# Editing a minibinder against a mycobacterial winged helix protein

The target is a DprA winged helix domain-containing protein from Mycobacterium sp. 1245111.1, possibly one domain of it: MAGSRRTGCAKQGEPMSTSANGDELGAQVLNLLQAKDQPLGSILRALAAQGVSRAVASNTIDTLIHQGRIVVTDQRRVQLVRNQPAEAAG

The starting design is a 75-residue minibinder: SNSAFIYPLPRRSASVLMAIFRRIDRYLEEYGTTDGLKAVARRIAERKMKEHGVTSPRSRKLIMEMVDDYLEIIQ

Structure prediction before any mutation:
Amino acid sequence: MAGSRRTGCAKQGEPMSTSANGDELGAQVLNLLQAKDQPLGSILRALAAQGVSRAVASNTIDTLIHQGRIVVTDQRRVQLVRNQPAEAAG
Amino acid sequence: SNSAFIYPLPRRSASVLMAIFRRIDRYLEEYGTTDGLKAVARRIAERKMKEHGVTSPRSRKLIMEMVDDYLEIIQ
Repeated sequence: MAGSRRTGCAKQGEPMSTSANGDELGAQVLNLLQAKDQPLGSILRALAAQGVSRAVASNTIDTLIHQGRIVVTDQRRVQLVRNQPAEAAG
Repeated sequence: SNSAFIYPLPRRSASVLMAIFRRIDRYLEEYGTTDGLKAVARRIAERKMKEHGVTSPRSRKLIMEMVDDYLEIIQ
């Protein structure tokens, strides 16, 4: 009743609106990279702006690397793998 | 040659890079300081690359550079 204990009470409401996990985060990373190759830090900052922790973002990126969807280039950038682009309009 | 090809880090080496980042993050969580972090991160990277057989000088140099980039991100 006199529950005046503040256990970081404001944290719940803000990151909840962007609590996408797994497939959605991977899609967001791929979406960023479709626009341009970019440094890893740029991707991490973009995800952090959406409330995604660095650990979750790094796991997402590692998953995409393991799946063969993205590569790290010799210019210190992350790039989409286009080993089999769908020939849509040929 | 005439093409602007970008040479990608082999997938295994890129995965090692991400493992290095996770280990750096775990160090920060455990010790709560960035003091000496560059030296610690360098040792983590060298150990991980050795453990996983990342031997190409080009790959090792790129990984070390990207570790430096990562440290700038996490301050």

The site spans a helical face and a neighbouring strand region. The target's helices present Leu40, Gly41, Leu44 and Arg45, along with Arg54, Ser58, Asp62, Ile65 and His66. Its strands contribute Val71, Val72, Thr73 and Arg76, with Asp74 in a loop. The binder meets these with an N-terminal loop and its first and third helices.

Structures and outcomes alike are computed, so every effect reflects a comparison of predicted interfaces rather than a measurement. Each trial edits the template, meaning the best design so far. Below, target residues are marked as such, and all others belong to the binder.

## Trial 1: E65N and D69E

E65N and D69E, both in the third helix, are predicted to destabilize the complex. Glu69 keeps the salt bridge that Asp69 makes with target Arg76, but Asn65 only grazes this arginine, where Glu65 rests against it. Losing a negative charge and some reach beside the arginine may explain the decline, though the longer acid at 69 could contribute.

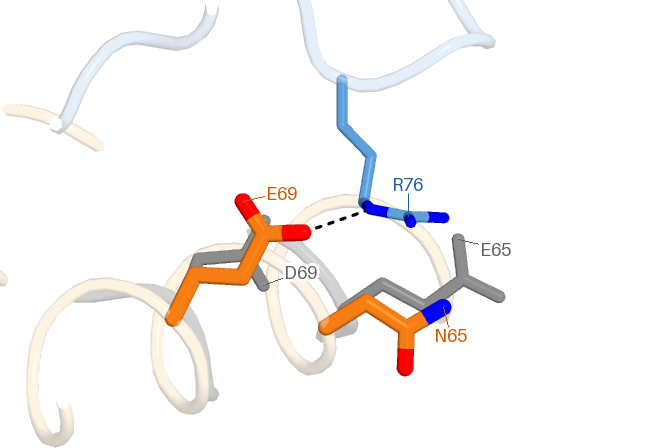
D69E and E65N beside target Arg76, with old side chains in gray, new ones in orange and target residues in blue. The close-ups each come from a single predicted structure, whose polar contacts are dashed; a bond that most other predictions lack is treated as absent in the text.

## Trial 2: R11N and R58A

With R11N in the first helix and R58A in the third, the modelled interaction gets weaker. Arg11 lies against target Ile65 and His66, while the shorter Asn11 reaches only the isoleucine. Ala58 cannot replace the salt bridge from Arg58 to target Asp74. Either loss could matter, and the template stays.

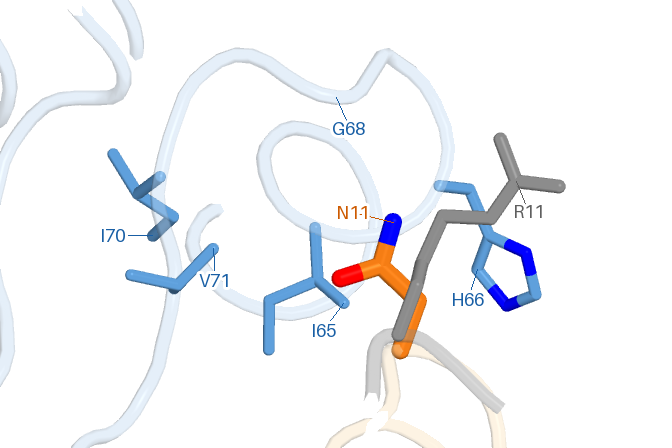
R11N near target Ile65 and His66.

## Trial 3: P8I and I73L

The modelled interface improves with P8I in the loop and I73L in the third helix. Ile8 sits on target Val71, as the proline does. Ile73 touches only target Gly41, whereas Leu73 also reaches target Leu44 and Arg45. Leucine branches farther from the backbone, which may help it spread over this patch, although the two edits share the credit. Both enter the template.

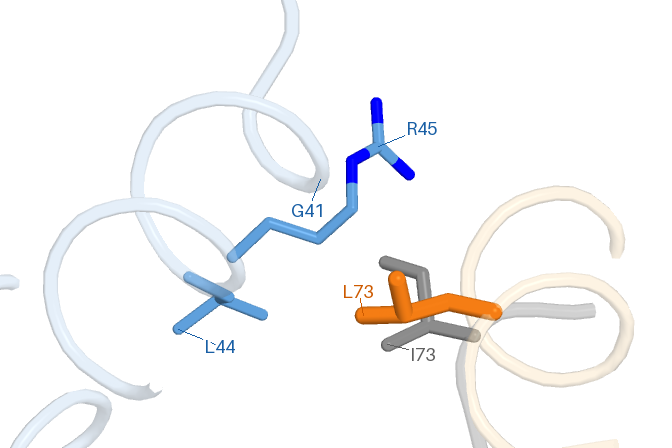
I73L with target Gly41, Leu44 and Arg45.

## Trial 4: F21V and I74V

The variant carrying F21V in the first helix and I74V in the third is expected to be a stronger binder. Phe21 presses against target Leu40, which Val21 merely brushes, and Val74 gives up the contact Ile74 has with target Arg54. Elsewhere, Arg22 gains contact with target Ser58, while Leu73 leaves target Leu44. These mostly lost contacts do not explain the gain; perhaps smaller side chains let the helices settle better. Both valines are carried forward.

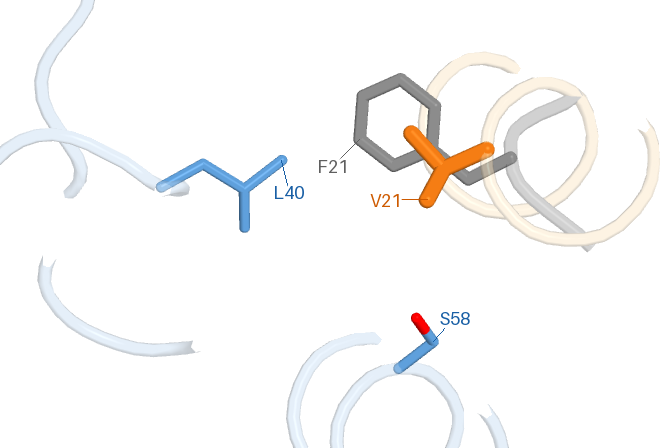
F21V facing target Leu40 and Ser58.

## Trial 5: V21P and D25S

V21P and D25S, a turn apart in the first helix, are predicted to destabilize the complex severely. Pro21 gains contact with target Leu44, and Ser25 lies against target Arg54 as Asp25 does. Proline lacks the backbone NH that helical hydrogen bonding needs, so a distorted helix is a plausible cause, though the serine also removes a charge.

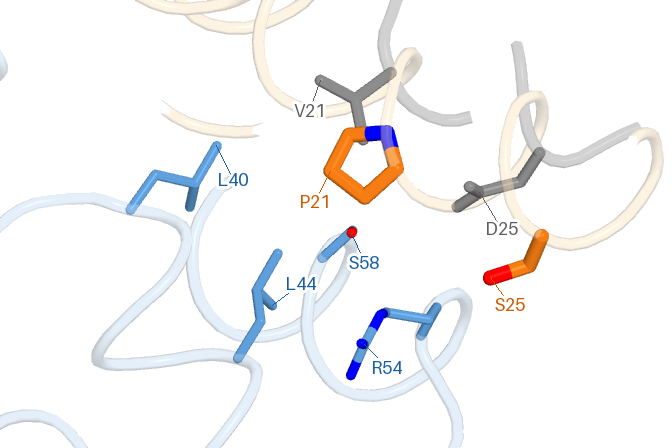
V21P and D25S near target Leu40, Leu44, Arg54 and Ser58.

## Trial 6: Y7W and R11Q

Combining Y7W in the loop with R11Q makes the modelled interaction stronger. Trp7 preserves the backbone pairing and packing with target Asp74, though another hydrogen bond there disappears. Gln11 covers target Ile65 and His66 as the arginine does, and adds hydrogen bonds to their backbones. Its amide suits the end of a target helix, where carbonyls tend to be exposed. That may account for the gain, but the tryptophan could also help. Both edits join the template.

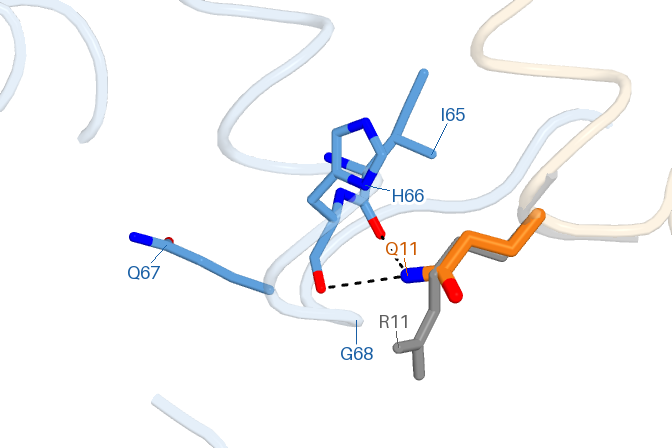
R11Q beside target Ile65, His66, Gln67 and Gly68.

## Trial 7: F5L and R22S

F5L in the loop and R22S in the first helix leave the modelled interface essentially unchanged. Both residues at position 5 only skim target Asp74. Arg22 touches target Ser58, hydrogen bonds to target Asn59 and forms a salt bridge with target Asp62, and Ser22 loses nearly all of this. These polar contacts seem dispensable, perhaps because water competes for them. The template is retained.

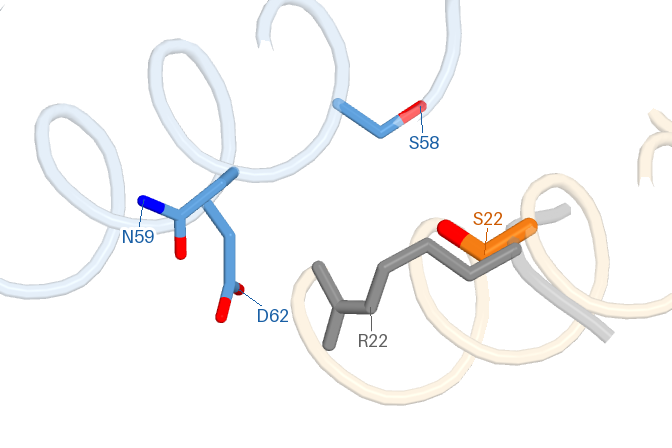
R22S with target Ser58, Asn59 and Asp62.

## Trial 8: A14D and V21I

With A14D and V21I in the first helix, the design is expected to be a much weaker binder. Ala14 sits against target Ile65 and Val72. Asp14 keeps those contacts and hydrogen bonds to the valine's backbone, but placing a charge between hydrophobic residues probably costs more than the bond repays. Ile21, like Val21, scarcely meets the target, although its added bulk cannot be ruled out.

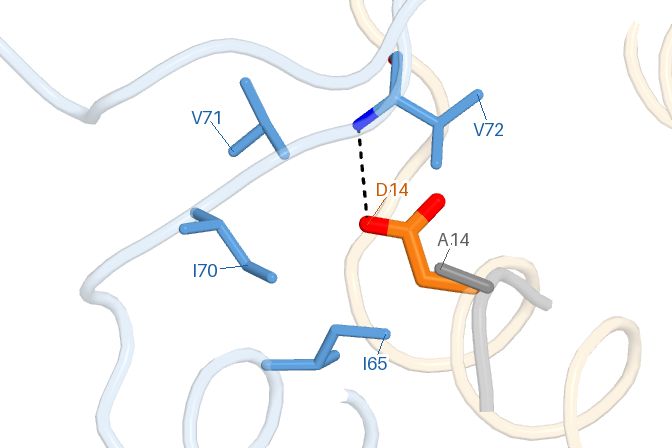
A14D near target Ile65, Val71 and Val72.

## Trial 9: I6M and S15Q

The modelled interaction holds steady under I6M in the loop and S15Q in the first helix. Met6 rests on target Thr73 just as Ile6 does. Ser15 hydrogen bonds to target Asp62 and His66; Gln15 keeps the first bond and trades the second for packing against target Ile65 and His66. The exchange appears even, and neither edit is kept.

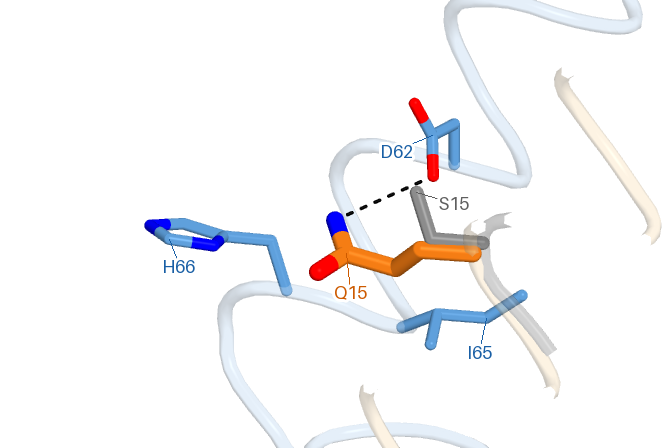
S15Q with target Asp62, Ile65 and His66.

## Trial 10: A14Q and L73F

A14Q and L73F are predicted to leave the complex about as stable as before. Gln14 adds contact with target Val71 and a hydrogen bond to the backbone of target Val72, so this position can apparently house a longer, neutral side chain. Phe73 extends the leucine's footprint to target Pro39 and Ser42. Meanwhile Gln11 loses its packing on target Ile65 and Ser15 its bond to target Asp62, which may offset the gains. The template stands.

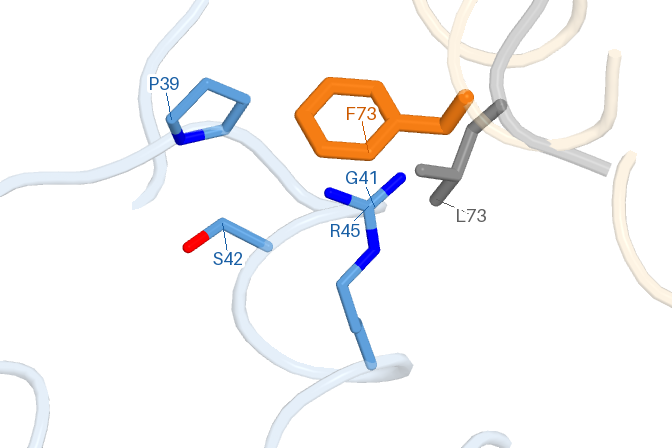
L73F over target Pro39, Gly41, Ser42 and Arg45.

## Trial 11: L9W and M66F

The modelled interface deteriorates sharply with L9W in the loop and M66F in the third helix. Trp9 keeps the leucine's backbone pairing with target Val72 and reaches on to target Thr73. Phe66 adds target Leu40 to the methionine's contacts with target Val72 and Arg76. Yet Ser15 loses its bond to target Asp62, and Leu62 leaves target Arg76. Two rings converging on the same valine may crowd the interface.

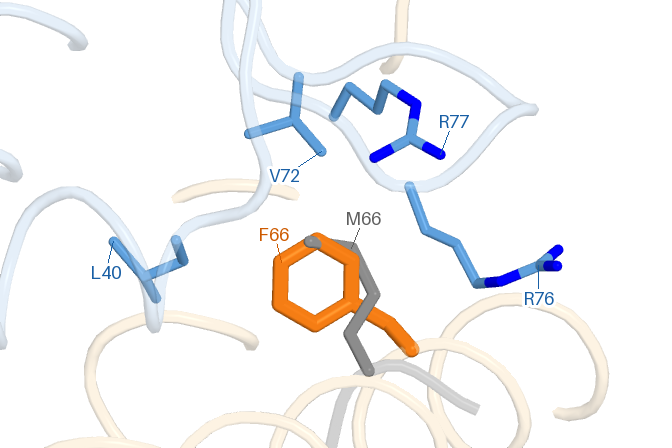
M66F among target Leu40, Val72, Arg76 and Arg77.

## Trial 12: L9Y and L62R

Pairing L9Y with L62R in the third helix makes the modelled interaction far weaker. Tyr9 retains the leucine's contacts with target Val72. Leu62 lies against target Asp74 and Arg76, whereas Arg62 hardly reaches the aspartate and loses the arginine. Repulsion between positive charges is one possible cause, and a poor fit for the tyrosine ring is another.

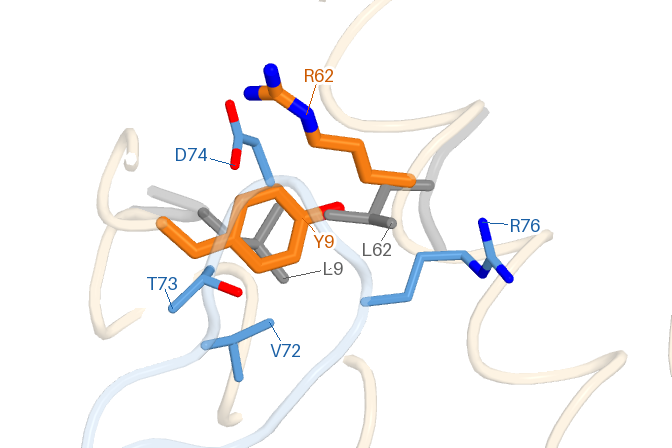
L9Y and L62R near target Val72, Thr73, Asp74 and Arg76.

## Trial 13: L9I and A14V

Together, L9I and A14V are predicted to destabilize the complex greatly. Ile9 still pairs with target Val72 and adds target Thr73, while Val14 keeps the alanine's partners, target Ile65 and Val72. Ser15 loses its bond to target His66, but that seems too little to explain the drop. Both new side chains branch right beside the backbone, which may be awkward in a close fit.

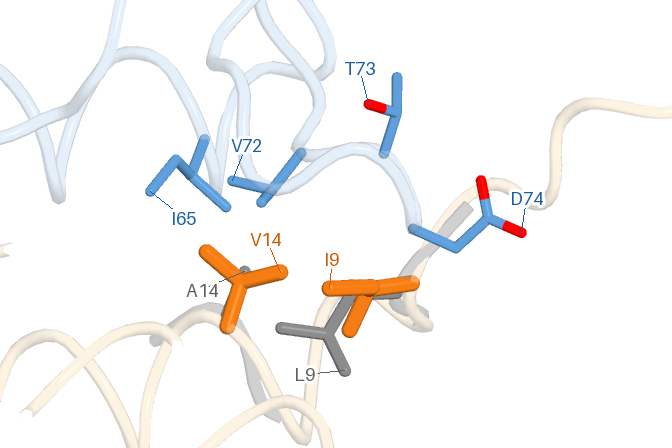
L9I and A14V with target Ile65, Val72, Thr73 and Asp74.

## Trial 14: A14V and D25E

The design with A14V and D25E is expected to bind much more weakly. Glu25 stays against target Arg54 and adds a hydrogen bond to target Ser58. Val14 again keeps the alanine's contacts, and its neighbour Ser15 again loses a bond, this time to target Asp62. Valine at 14 has now accompanied two large declines, suggesting that its branching disturbs this part of the helix.

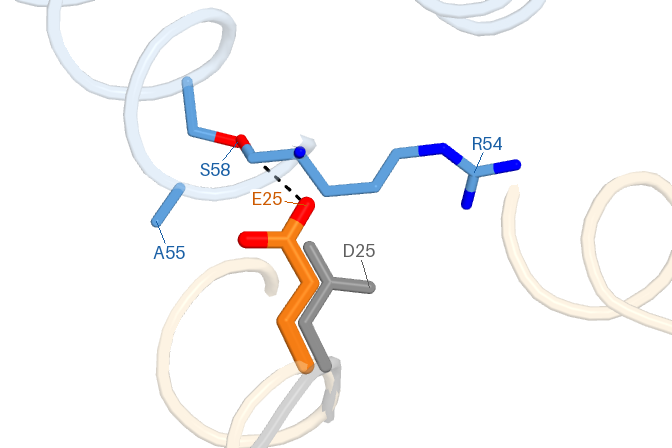
D25E near target Arg54, Ala55 and Ser58.

## Trial 15: S15E and D25G

With S15E and D25G, the modelled interface neither improves nor deteriorates appreciably. Glu15 bonds to target His66 but not to the like-charged target Asp62, and Gly25 nearly loses touch with target Arg54. The acid at 25 thus seems unnecessary, which points more firmly to the proline in trial 5. Neither edit is adopted.

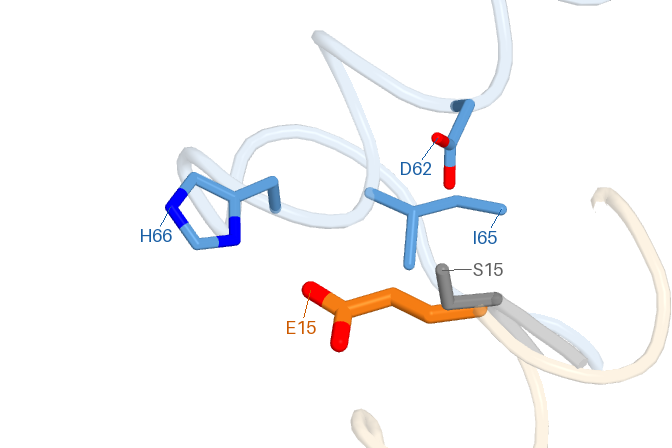
S15E beside target Asp62, Ile65 and His66.

## Trial 16: I8Y and Q11T

I8Y and Q11T yield a design expected to bind about as well as the template. Tyr8 keeps the contact with target Val71, reaches target Thr73 and hydrogen bonds to target Gln79. The short Thr11 touches target Ile65 but loses the glutamine's hydrogen bonds. Gain and loss may cancel, or both may be small. The template remains.

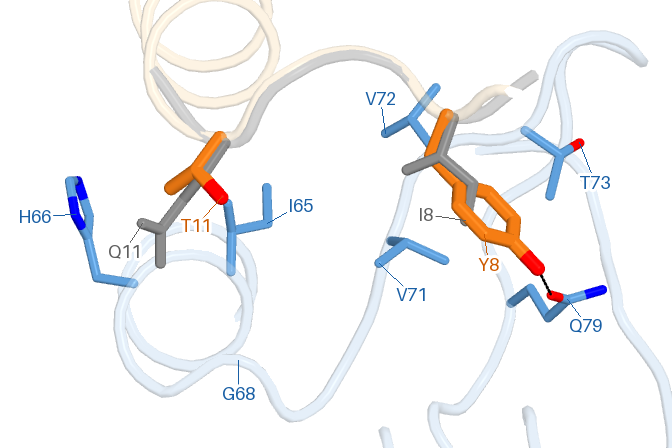
I8Y and Q11T with target Ile65, His66, Val71, Thr73 and Gln79.

## Trial 17: M18R and L73I

M18R in the first helix and L73I are predicted to destabilize the complex drastically. The variant cannot be placed reliably on the target, so its contacts are unknown. In the template, Met18 nestles among target Leu40, Ser58, Ile61, Asp62 and Ile65, a largely hydrophobic setting ill suited to a buried charge. Since the starting design accommodates Ile73, the arginine is the likelier cause.

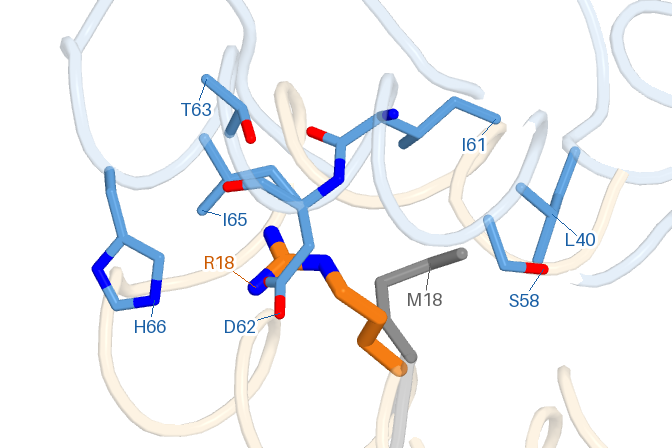
M18R, with the variant laid onto the template's pose, among target Leu40, Ser58, Ile61, Asp62 and Ile65.

## Trial 18: L9Y and R22N

Under L9Y and R22N, the modelled interaction gets much weaker. Tyr9 again holds on to target Val72, while Asn22 makes none of the arginine's contacts. Trial 7 sheds almost the same contacts without penalty, so suspicion falls on the tyrosine, although its contacts do not reveal the problem.

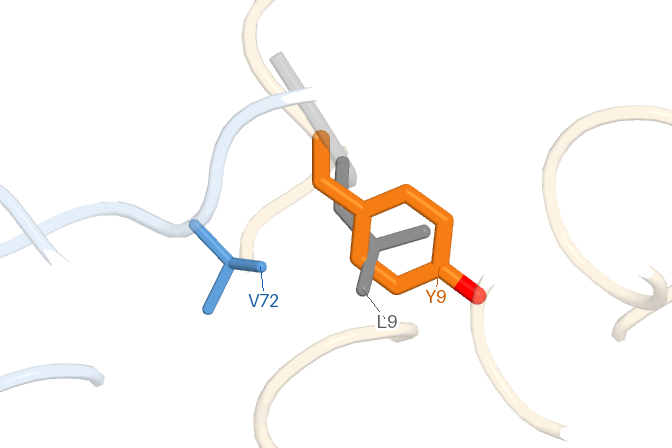
L9Y against target Val72.

## The final design

The best design is the template from trial 6: SNSAFIWILPQRSASVLMAIVRRIDRYLEEYGTTDGLKAVARRIAERKMKEHGVTSPRSRKLIMEMVDDYLELVQ

It carries Y7W, P8I, R11Q, F21V, I73L and I74V. Its interface is predicted with confidence, and it is expected to be a much stronger binder than the starting design.

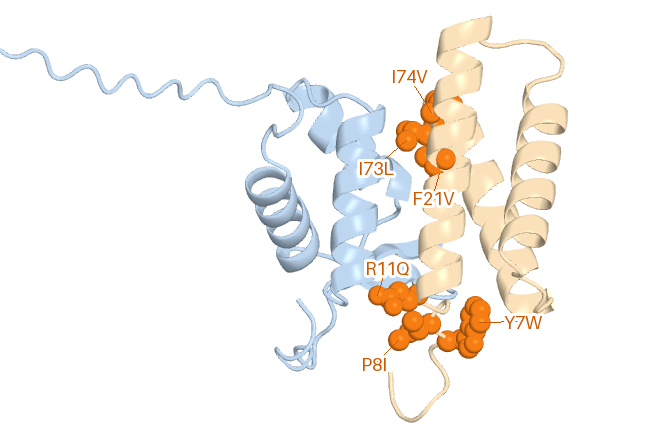
The final complex, with the target in pale blue, the binder in pale orange and side chains that differ from the start as orange spheres.

## What this target wants from a binder

Because the edits come in pairs, preferences at single positions are inferences. The predictions favor a loop that pairs its backbone with target Val72 and Asp74 through positions 7 and 9. Leucine is preferred at 9, where every variant with a ring or an isoleucine fares far worse.

In the first helix, they favor methionine at 18 against the target's hydrophobic patch, and alanine at 14, where glutamine seems tolerable but aspartate and valine are best avoided. Glutamine at 11 can bond to the target's helix end, and valine suits 21, where proline looks harmful. Positions 15, 22 and 25 appear more forgiving.

In the third helix, they favor surrounding target Arg76 with hydrophobic Leu62 and Met66 and acidic Glu65 and Asp69, avoiding a positive charge there. Leucine at 73, or possibly phenylalanine, covers target Gly41 and Arg45. Throughout, the predictions favor side chains that fit without crowding or burying a charge, and extra contacts alone do not ensure a better design.